# Substitutions in a minibinder against a Kitasatospora DUF5753 protein

The target is a DUF5753 domain-containing protein from Kitasatospora.

Target sequence: MSAVFDLLPDLSEESRIRTTAARLARQQALHDPSRSFHFLICEHVLRWRICDPTFMAGQLDRLVSLSRLPNVAVGLVPQDARMPDFPMTCFSLHDDRLAIVETFHSEITTRDPKDLRTYQETFDRFAAVAVYDDPMRAAVESIRDEYLRAR

Starting binder sequence: MKYRGRFPPVFLERMAKRAFAAGLSEEEVEAIFRALSDEELVRVFREYEGKDSLAEALRQLAARARRRS

Predicted structure:
């Protein structure tokens, strides 16, 4: 299972710049019925990581569509949710064996069980306050509409 | 333990909610989820996404699963 915190499925410029093949492989993986993906995104990330409203609106529509796949769960952490003590960062966890952490200048990987436990516990705390399915899609679509009005 | 070869609960809970919305009983849902792997469940829910026949497909799977037990 892949758990992804504060990263949109196709929005990371560094990941997309690396190869088109890597982006296409991720698209195929999202539709692979033997795999599961849990995206967890804080509402404020959707509001301040974009310089092009039309592009962001398209990305939010894609997020809504992906959330309907049975093997894809999208949790939105409301802006007014209590934030945990852990510093906010982008990371992914893969089958409790690997964490990939994006910093402002590099990508850090770790297989250390202590690190993996820390990231998993952080993910679980945010997941506990997230909204899913219809409430999540309504909130994401509302943010998309804000971007479309700002065009 | 339970995570070996099984999706996290959020996925099963979401699929179960869809099955209940389609009119299946708790017994039918339990029989399906006991009999089918996570991958098989995803294939069924994806194949019948947005179709009126989802409920009938799931009931047939439940009936088959209950006969095996």
């Amino acid at each position: 299972m892949s758990a992804v915190f504060d990263l949109l499925p196709d929005l990371s410029e560094e990941s997309r710049i690396r190869t088109t093949a890597a982006r296409l492989a991720r698209q195929q993986a999202l539709h692979d019925p033997s795999r599961s993906f849990h995206f967890l995104i804080c509402e404020h990330v959707l509001r301040w990581r974009i310089c092009d409203p039309t592009f962001m609106a398209g990305q939010l529509d894609r997020l809504v569509s992906l959330s309907r796949l049975p093997n894809v769960a999208v949790g939105l952490v409301p802006q007014d949710a209590r934030m945990p003590d852990f510093p906010m960062t982008c990371f992914s966890l893969h089958d409790d064996r690997l964490a990939i952490v994006e910093t402002f200048h590099s990508e850090i990987t770790t297989r250390d069980p202590k690190d993996l436990r820390t990231y998993q516990e952080t993910f679980d705390r945010f997941a506990a306050v997230a909204v899913y399915d219809d409430p999540m899609r309504a909130a994401v679509e509302s943010i998309r509409d804000e971007y479309l009005r700002a065009r | 333990m339970k995570y070996r070869g099984r999706f996290p609960p959020v996925f099963l809970e979401r699929m179960a909610k869809r099955a209940f919305a389609a009119g299946l009983s708790e017994e039918e849902v339990e029989a399906i989820f006991r009999a089918l792997s996570d991958e098989e469940l995803v294939r069924v829910f994806r194949e019948y996404e947005g179709k009126d026949s989802l409920a009938e497909a799931l009931r047939q799977l439940a009936a088959r699963a209950r006969r095996r037990s």

All structures and binding outcomes described here are computational predictions, and none comes from an experiment.

## 1. V10A/F11M/R46V

The binder variant V10A/F11M/R46V is a far poorer predicted binder than the starting design, the initial baseline, and cannot be placed reliably on the target. In the baseline's first helix, V10 touches target A73, while F11 covers target strand residues S36–H38 and the N71–A73 segment. R46, in the third helix, hydrogen-bonds to the backbone of target H31 and lies against P70. Valine cannot form that bond, but the separate effects are unresolved.

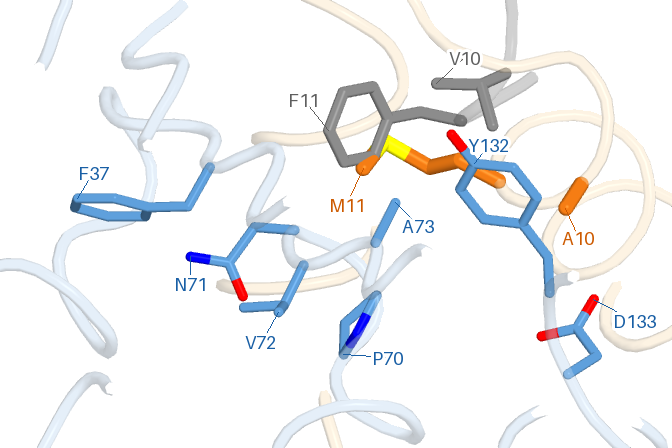
F11M and V10A near target F37 and P70–A73, with old side chains in gray, new ones in orange and target residues in blue. Each close-up shows one of several predicted models, with close polar atoms joined by dashes; the description keeps to bonds found in a majority of the models.

## 2. F7Q/E39A/R46W

Computed binding falls steeply with F7Q/E39A/R46W, and no dependable complex emerges. Binder loop residue F7 normally rests on target S34–S36, and E39, in the third helix, on target P33 and S34. Losing the ring at position 7 or adding bulk at 46 could each disturb the fit.

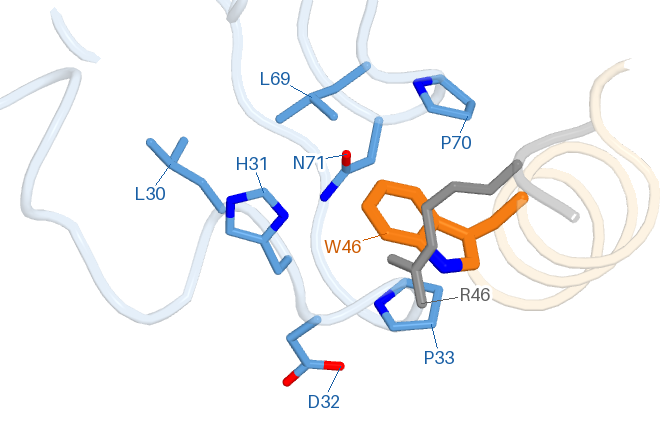
R46W beside target H31, P33 and P70.

## 3. P8I/F11T/V42L

P8I/F11T/V42L is greatly inferior by the score, with an uncertain binding mode. In the baseline, loop residue P8 meets target M1, and V42, in the third helix, sits against target P33, P70 and N71. The variant frees the loop from proline's constraint, shrinks position 11 and enlarges 42, any of which might spoil the packing.

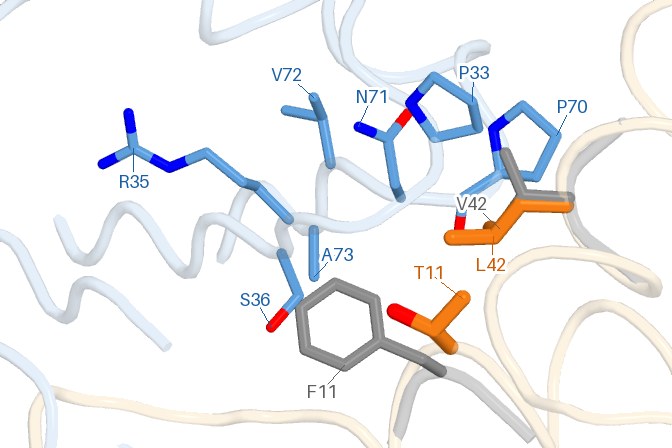
F11T and V42L, superposed on the baseline pose, near target P33, S36 and N71.

## 4. R14Q/D38E

With R14Q/D38E, computed binding drops sharply and the model finds no convincing placement. Baseline R14, in the first helix, hydrogen-bonds to the target backbone at S67 and V72, touches A73 and forms a salt bridge with D133. Binder D38 only grazes target P33. Glutamine cannot keep the salt bridge, but this pair does not establish which substitution matters.

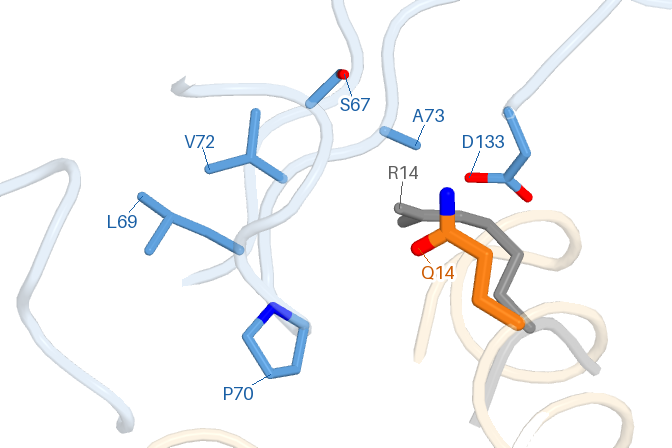
R14Q, superposed on the baseline pose, near target S67, V72 and D133.

## 5. F7I/V42M

The F7I/V42M variant is a much poorer predicted binder and has no trustworthy pose. Both substitutions are nonpolar, so shape is the likelier difficulty. Isoleucine lacks the flat ring that lies on target S34–S36, and methionine is longer than the valine beside target P33 and N71.

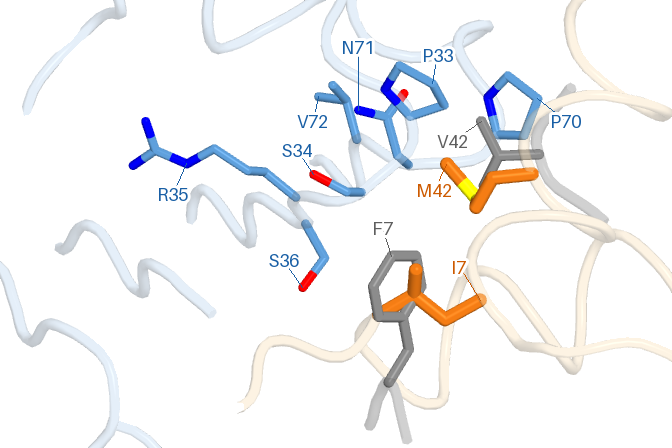
F7I and V42M, superposed on the baseline pose, near target P33–S36 and N71.

## 6. E39V/R43H/R46M

Computed binding goes down with E39V/R43H/R46M, all in the third helix. V39 still contacts target P33 and S34, and H43 touches P33 as the arginine did. M46 lies against target H31 and P70 but cannot hydrogen-bond to the H31 backbone, a plausible though unisolated cause of the decline.

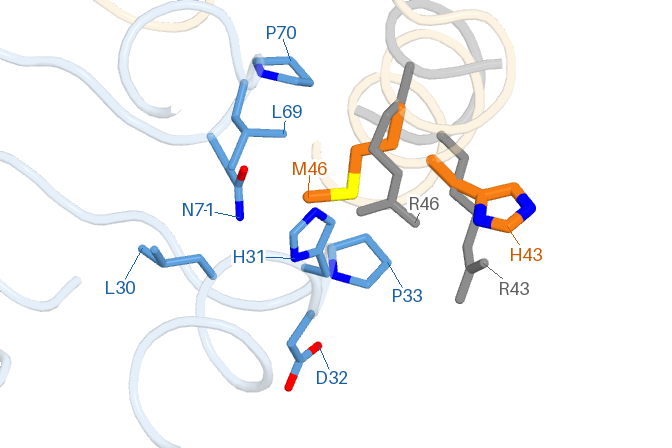
R46M and R43H beside target H31, P33 and P70.

## 7. F11A/E39D/R46K

F11A/E39D/R46K proves far inferior by the score, leaving the binder's position unresolved. The substitutions at 39 and 46 preserve charge but shorten the reach toward target P33 and H31. Alanine removes most of the side chain that covered target S36–H38 and N71–A73, and is perhaps the most disruptive of the three.

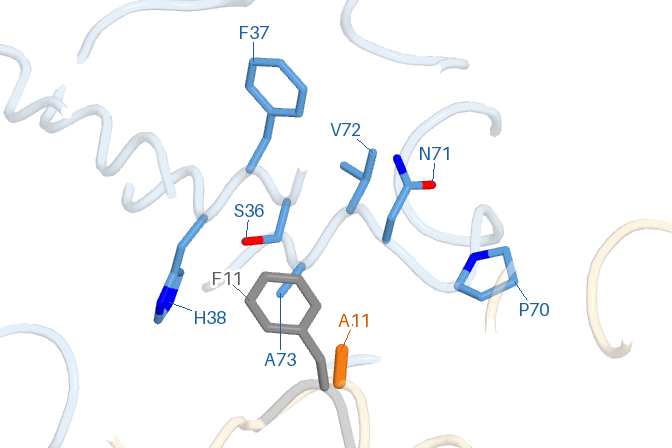
F11A, superposed on the baseline pose, near target S36–H38 and N71–A73.

## 8. V10P

V10P alone yields a much poorer predicted binder, without a credible complex. Valine's contact with target A73 is modest, so the explanation may lie in the backbone. Proline lacks an amide hydrogen and could distort the first helix next to F11 and R14.

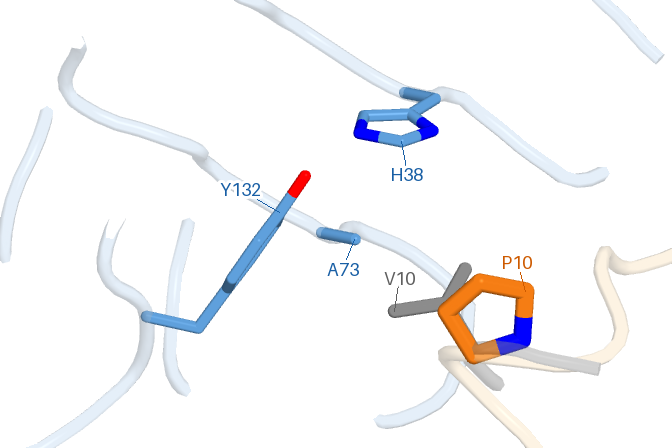
V10P, superposed on the baseline pose, near target H38, A73 and Y132.

## 9. F11I/E39A/R46Q

Computed binding rises greatly with F11I/E39A/R46Q, which becomes the baseline. I11 retains target S36 and N71–A73 while giving up F37 and H38. A39 keeps only target P33, and Q46 preserves both the hydrogen bond to the H31 backbone and the contact with P70.

Elsewhere, binder V10 reaches target H38, K17 forms a salt bridge with D133, and R18 meets P70, which V42 leaves. The more compact isoleucine may let the first helix settle differently, although the gain can be assigned only to the three substitutions together.

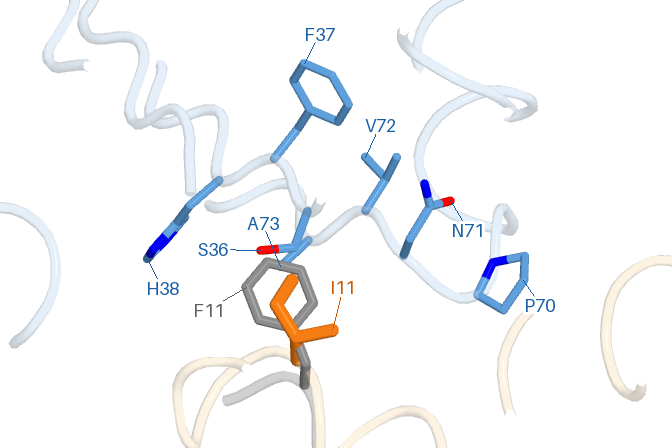
F11I among target S36–H38 and P70–A73.

## 10. R6K

R6K is superior by the score and is carried forward. Neither side chain at this loop position contacts the target consistently, and binder R18 loses its contact with target P70. The contacts do not explain the improvement.

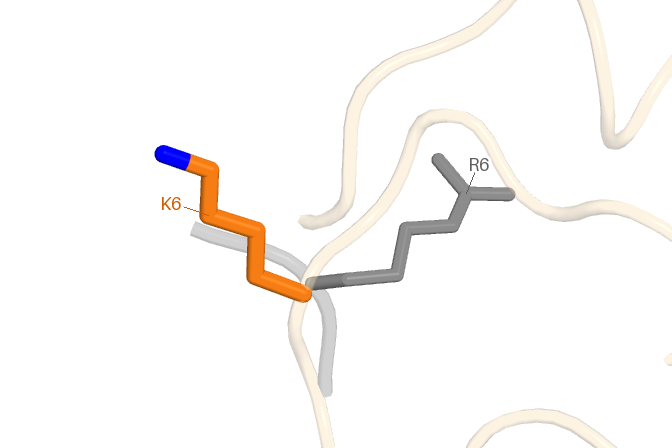
R6K, with no target residue near enough to be drawn.

## 11. F7Y/K17L

The pair F7Y/K17L sends computed binding far down, and no reliable pose remains. Tyrosine adds a hydroxyl to the ring lying on target S34–S36, possibly where there is little room. Leucine removes a positive charge near target D133, although K17, in the first helix, only brushes that residue in this baseline.

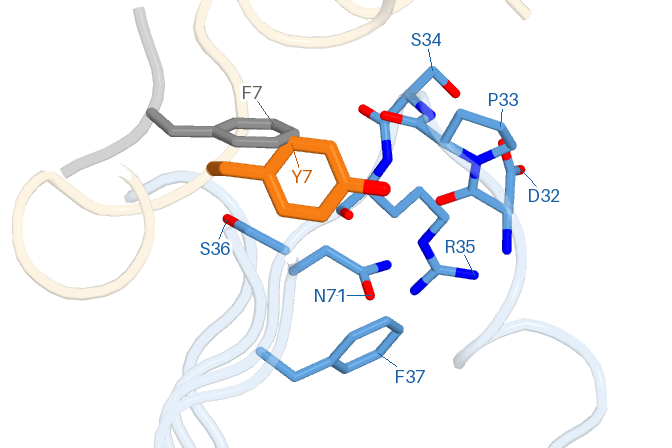
F7Y, superposed on the baseline pose, near target S34–S36.

## 12. P8G/K17H/E49D

P8G/K17H/E49D is a far poorer predicted binder whose placement is doubtful. Glycine removes the ring that touches target M1 and probably loosens the loop, while histidine is a shorter, mostly neutral partner for target D133. Binder loop residue E49 has no persistent target contact to lose.

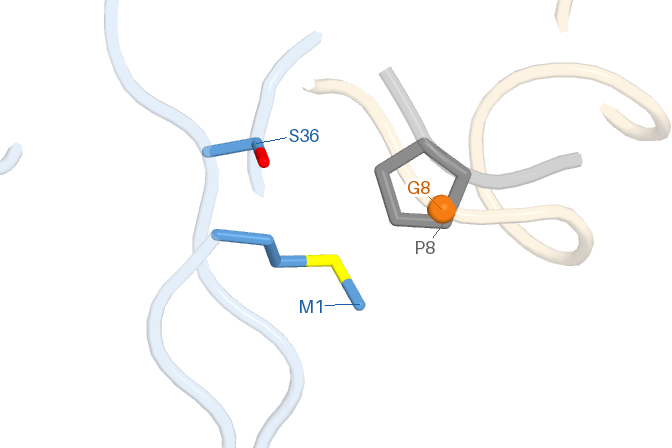
P8G near target M1 and S36.

## 13. F7M

By the score, F7M is greatly inferior to the baseline. Where phenylalanine covered target S34–S36, methionine only skims S36, and the binder shifts. P8 moves from target M1 to S36 and H38, I11 leaves S36, and R14 loses A73 while gaining a hydrogen bond to the P70 backbone. This single substitution suggests that the ring holds the interface in register.

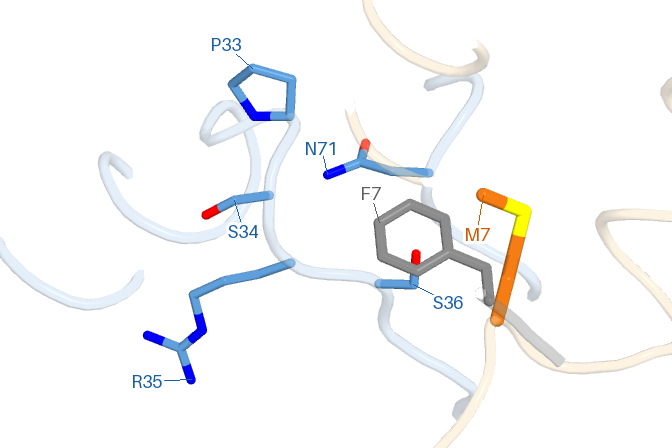
F7M beside target P33–S36 and N71.

## 14. R14Q/A35S

R14Q/A35S is a better predicted binder and becomes the baseline. Q14 keeps the hydrogen bond to the backbone of target V72 but loses arginine's interactions with S67, A73 and D133. It also removes a positive charge close to target R137, which may offset those losses. Binder position 35, in the second helix, has no lasting target contact as either residue.

R14Q also appears in the much poorer variant 4, so its effect seems to depend on context. Either D38E is harmful there, or the intervening substitutions, which bring binder K17 toward target D133, make the arginine dispensable.

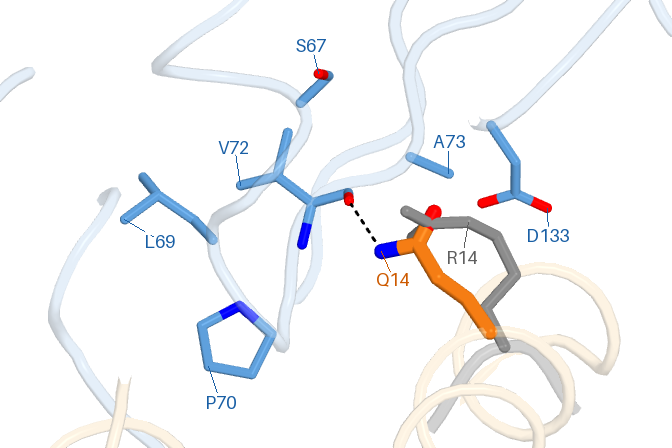
R14Q near target S67, V72, A73 and D133.

## 15. F7M

On the updated baseline, F7M again lowers computed binding severely, this time leaving no dependable pose. The result in both backgrounds supports the inference that a flexible chain cannot replace the ring on target S34–S36.

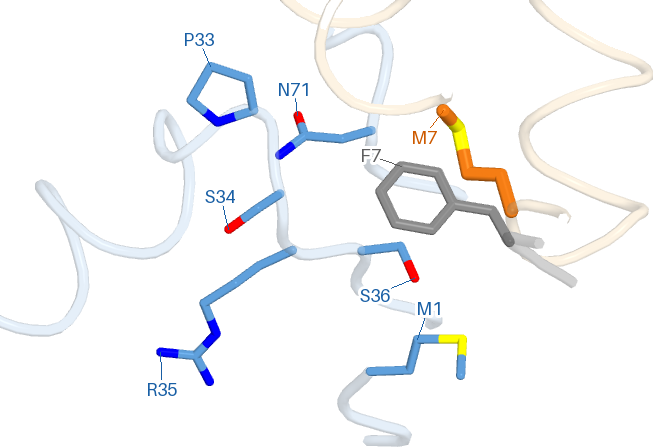
F7M, superposed on the baseline pose, near target S34–S36.

## 16. I11L/Q46Y

I11L/Q46Y is a much poorer predicted binder and cannot be positioned with confidence. Leucine matches isoleucine in size but branches differently, which may not suit target S36 and N71–A73. Tyrosine may be too bulky to reproduce glutamine's hydrogen bond to the target H31 backbone. Either could be responsible.

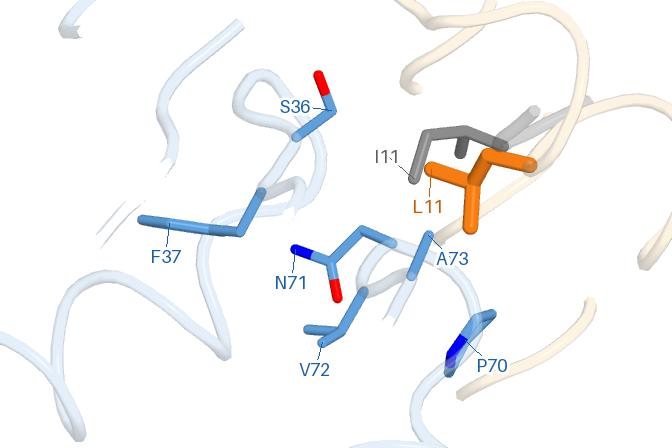
I11L near target S36 and N71–A73.

## 17. K6Y/K17R

Computed binding goes down steeply with K6Y/K17R, and the binding mode is unclear. Baseline K6 has no regular target contact, whereas K17 forms a salt bridge with target D133. Arginine keeps the charge, so its different geometry or the new ring in the loop may be the cause.

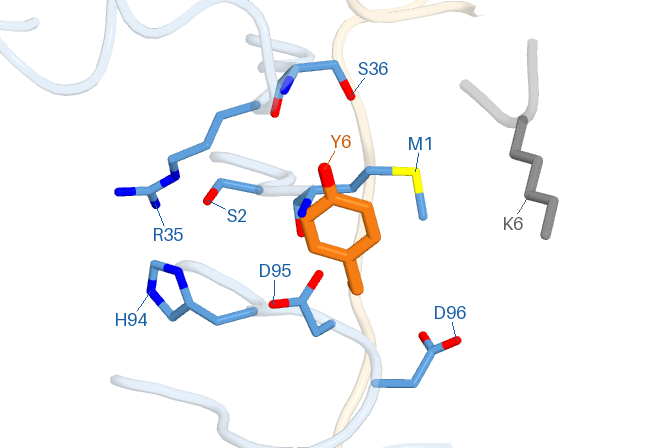
K6Y, superposed on the baseline pose, near target M1, R35 and H94–D96.

## The resulting design and the target's preferences

The best design is variant 14, which carries R6K/F11I/R14Q/A35S/E39A/R46Q. It is a far better predicted binder than the starting design, and its interface is modelled with confidence.

Final binder sequence: MKYRGKFPPVILEQMAKRAFAAGLSEEEVEAIFRSLSDAELVRVFQEYEGKDSLAEALRQLAARARRRS

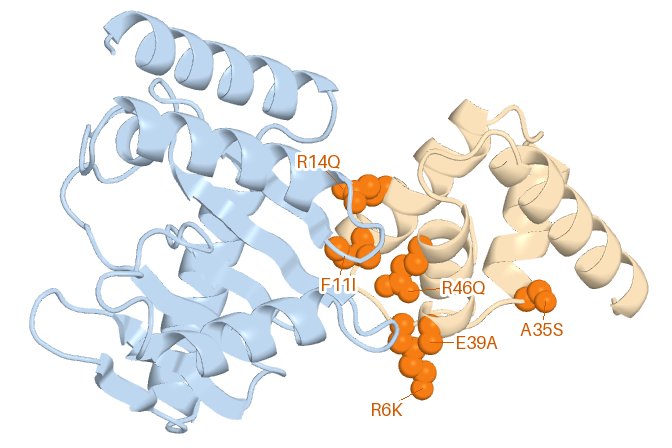
The final complex, with the target in pale blue, the binder in pale orange and side chains that differ from the start as orange spheres.

The predictions favor close nonpolar packing on the target's strands and adjoining loops. The clearest preference is for phenylalanine at binder position 7, over target S34–S36. Beside it, P8 meets target M1, V10 contacts H38, A73 and Y132, and a compact, branched isoleucine at 11 fits against S36 and N71–A73. Binder M15 and F45 lie on target P70, while A39, V42 and R43 surround target P33.

The favored polar groups mostly address the target's backbone: binder Q14 bonds to V72, R18 to R68, and Q46 to H31. Neutral glutamine serves at 14 and 46, and lysine at 17 supplies the salt bridge to target D133. Lysine is also preferred to arginine at binder position 6, for no evident structural reason.

The predictions argue most directly against methionine at 7 and proline at 10. Evidence from combined substitutions is less certain, but it also discourages other replacements for F7, changes to P8 or K17, alanine, threonine, methionine or leucine at 11, larger residues at 42, and aromatic or nonpolar residues at 46.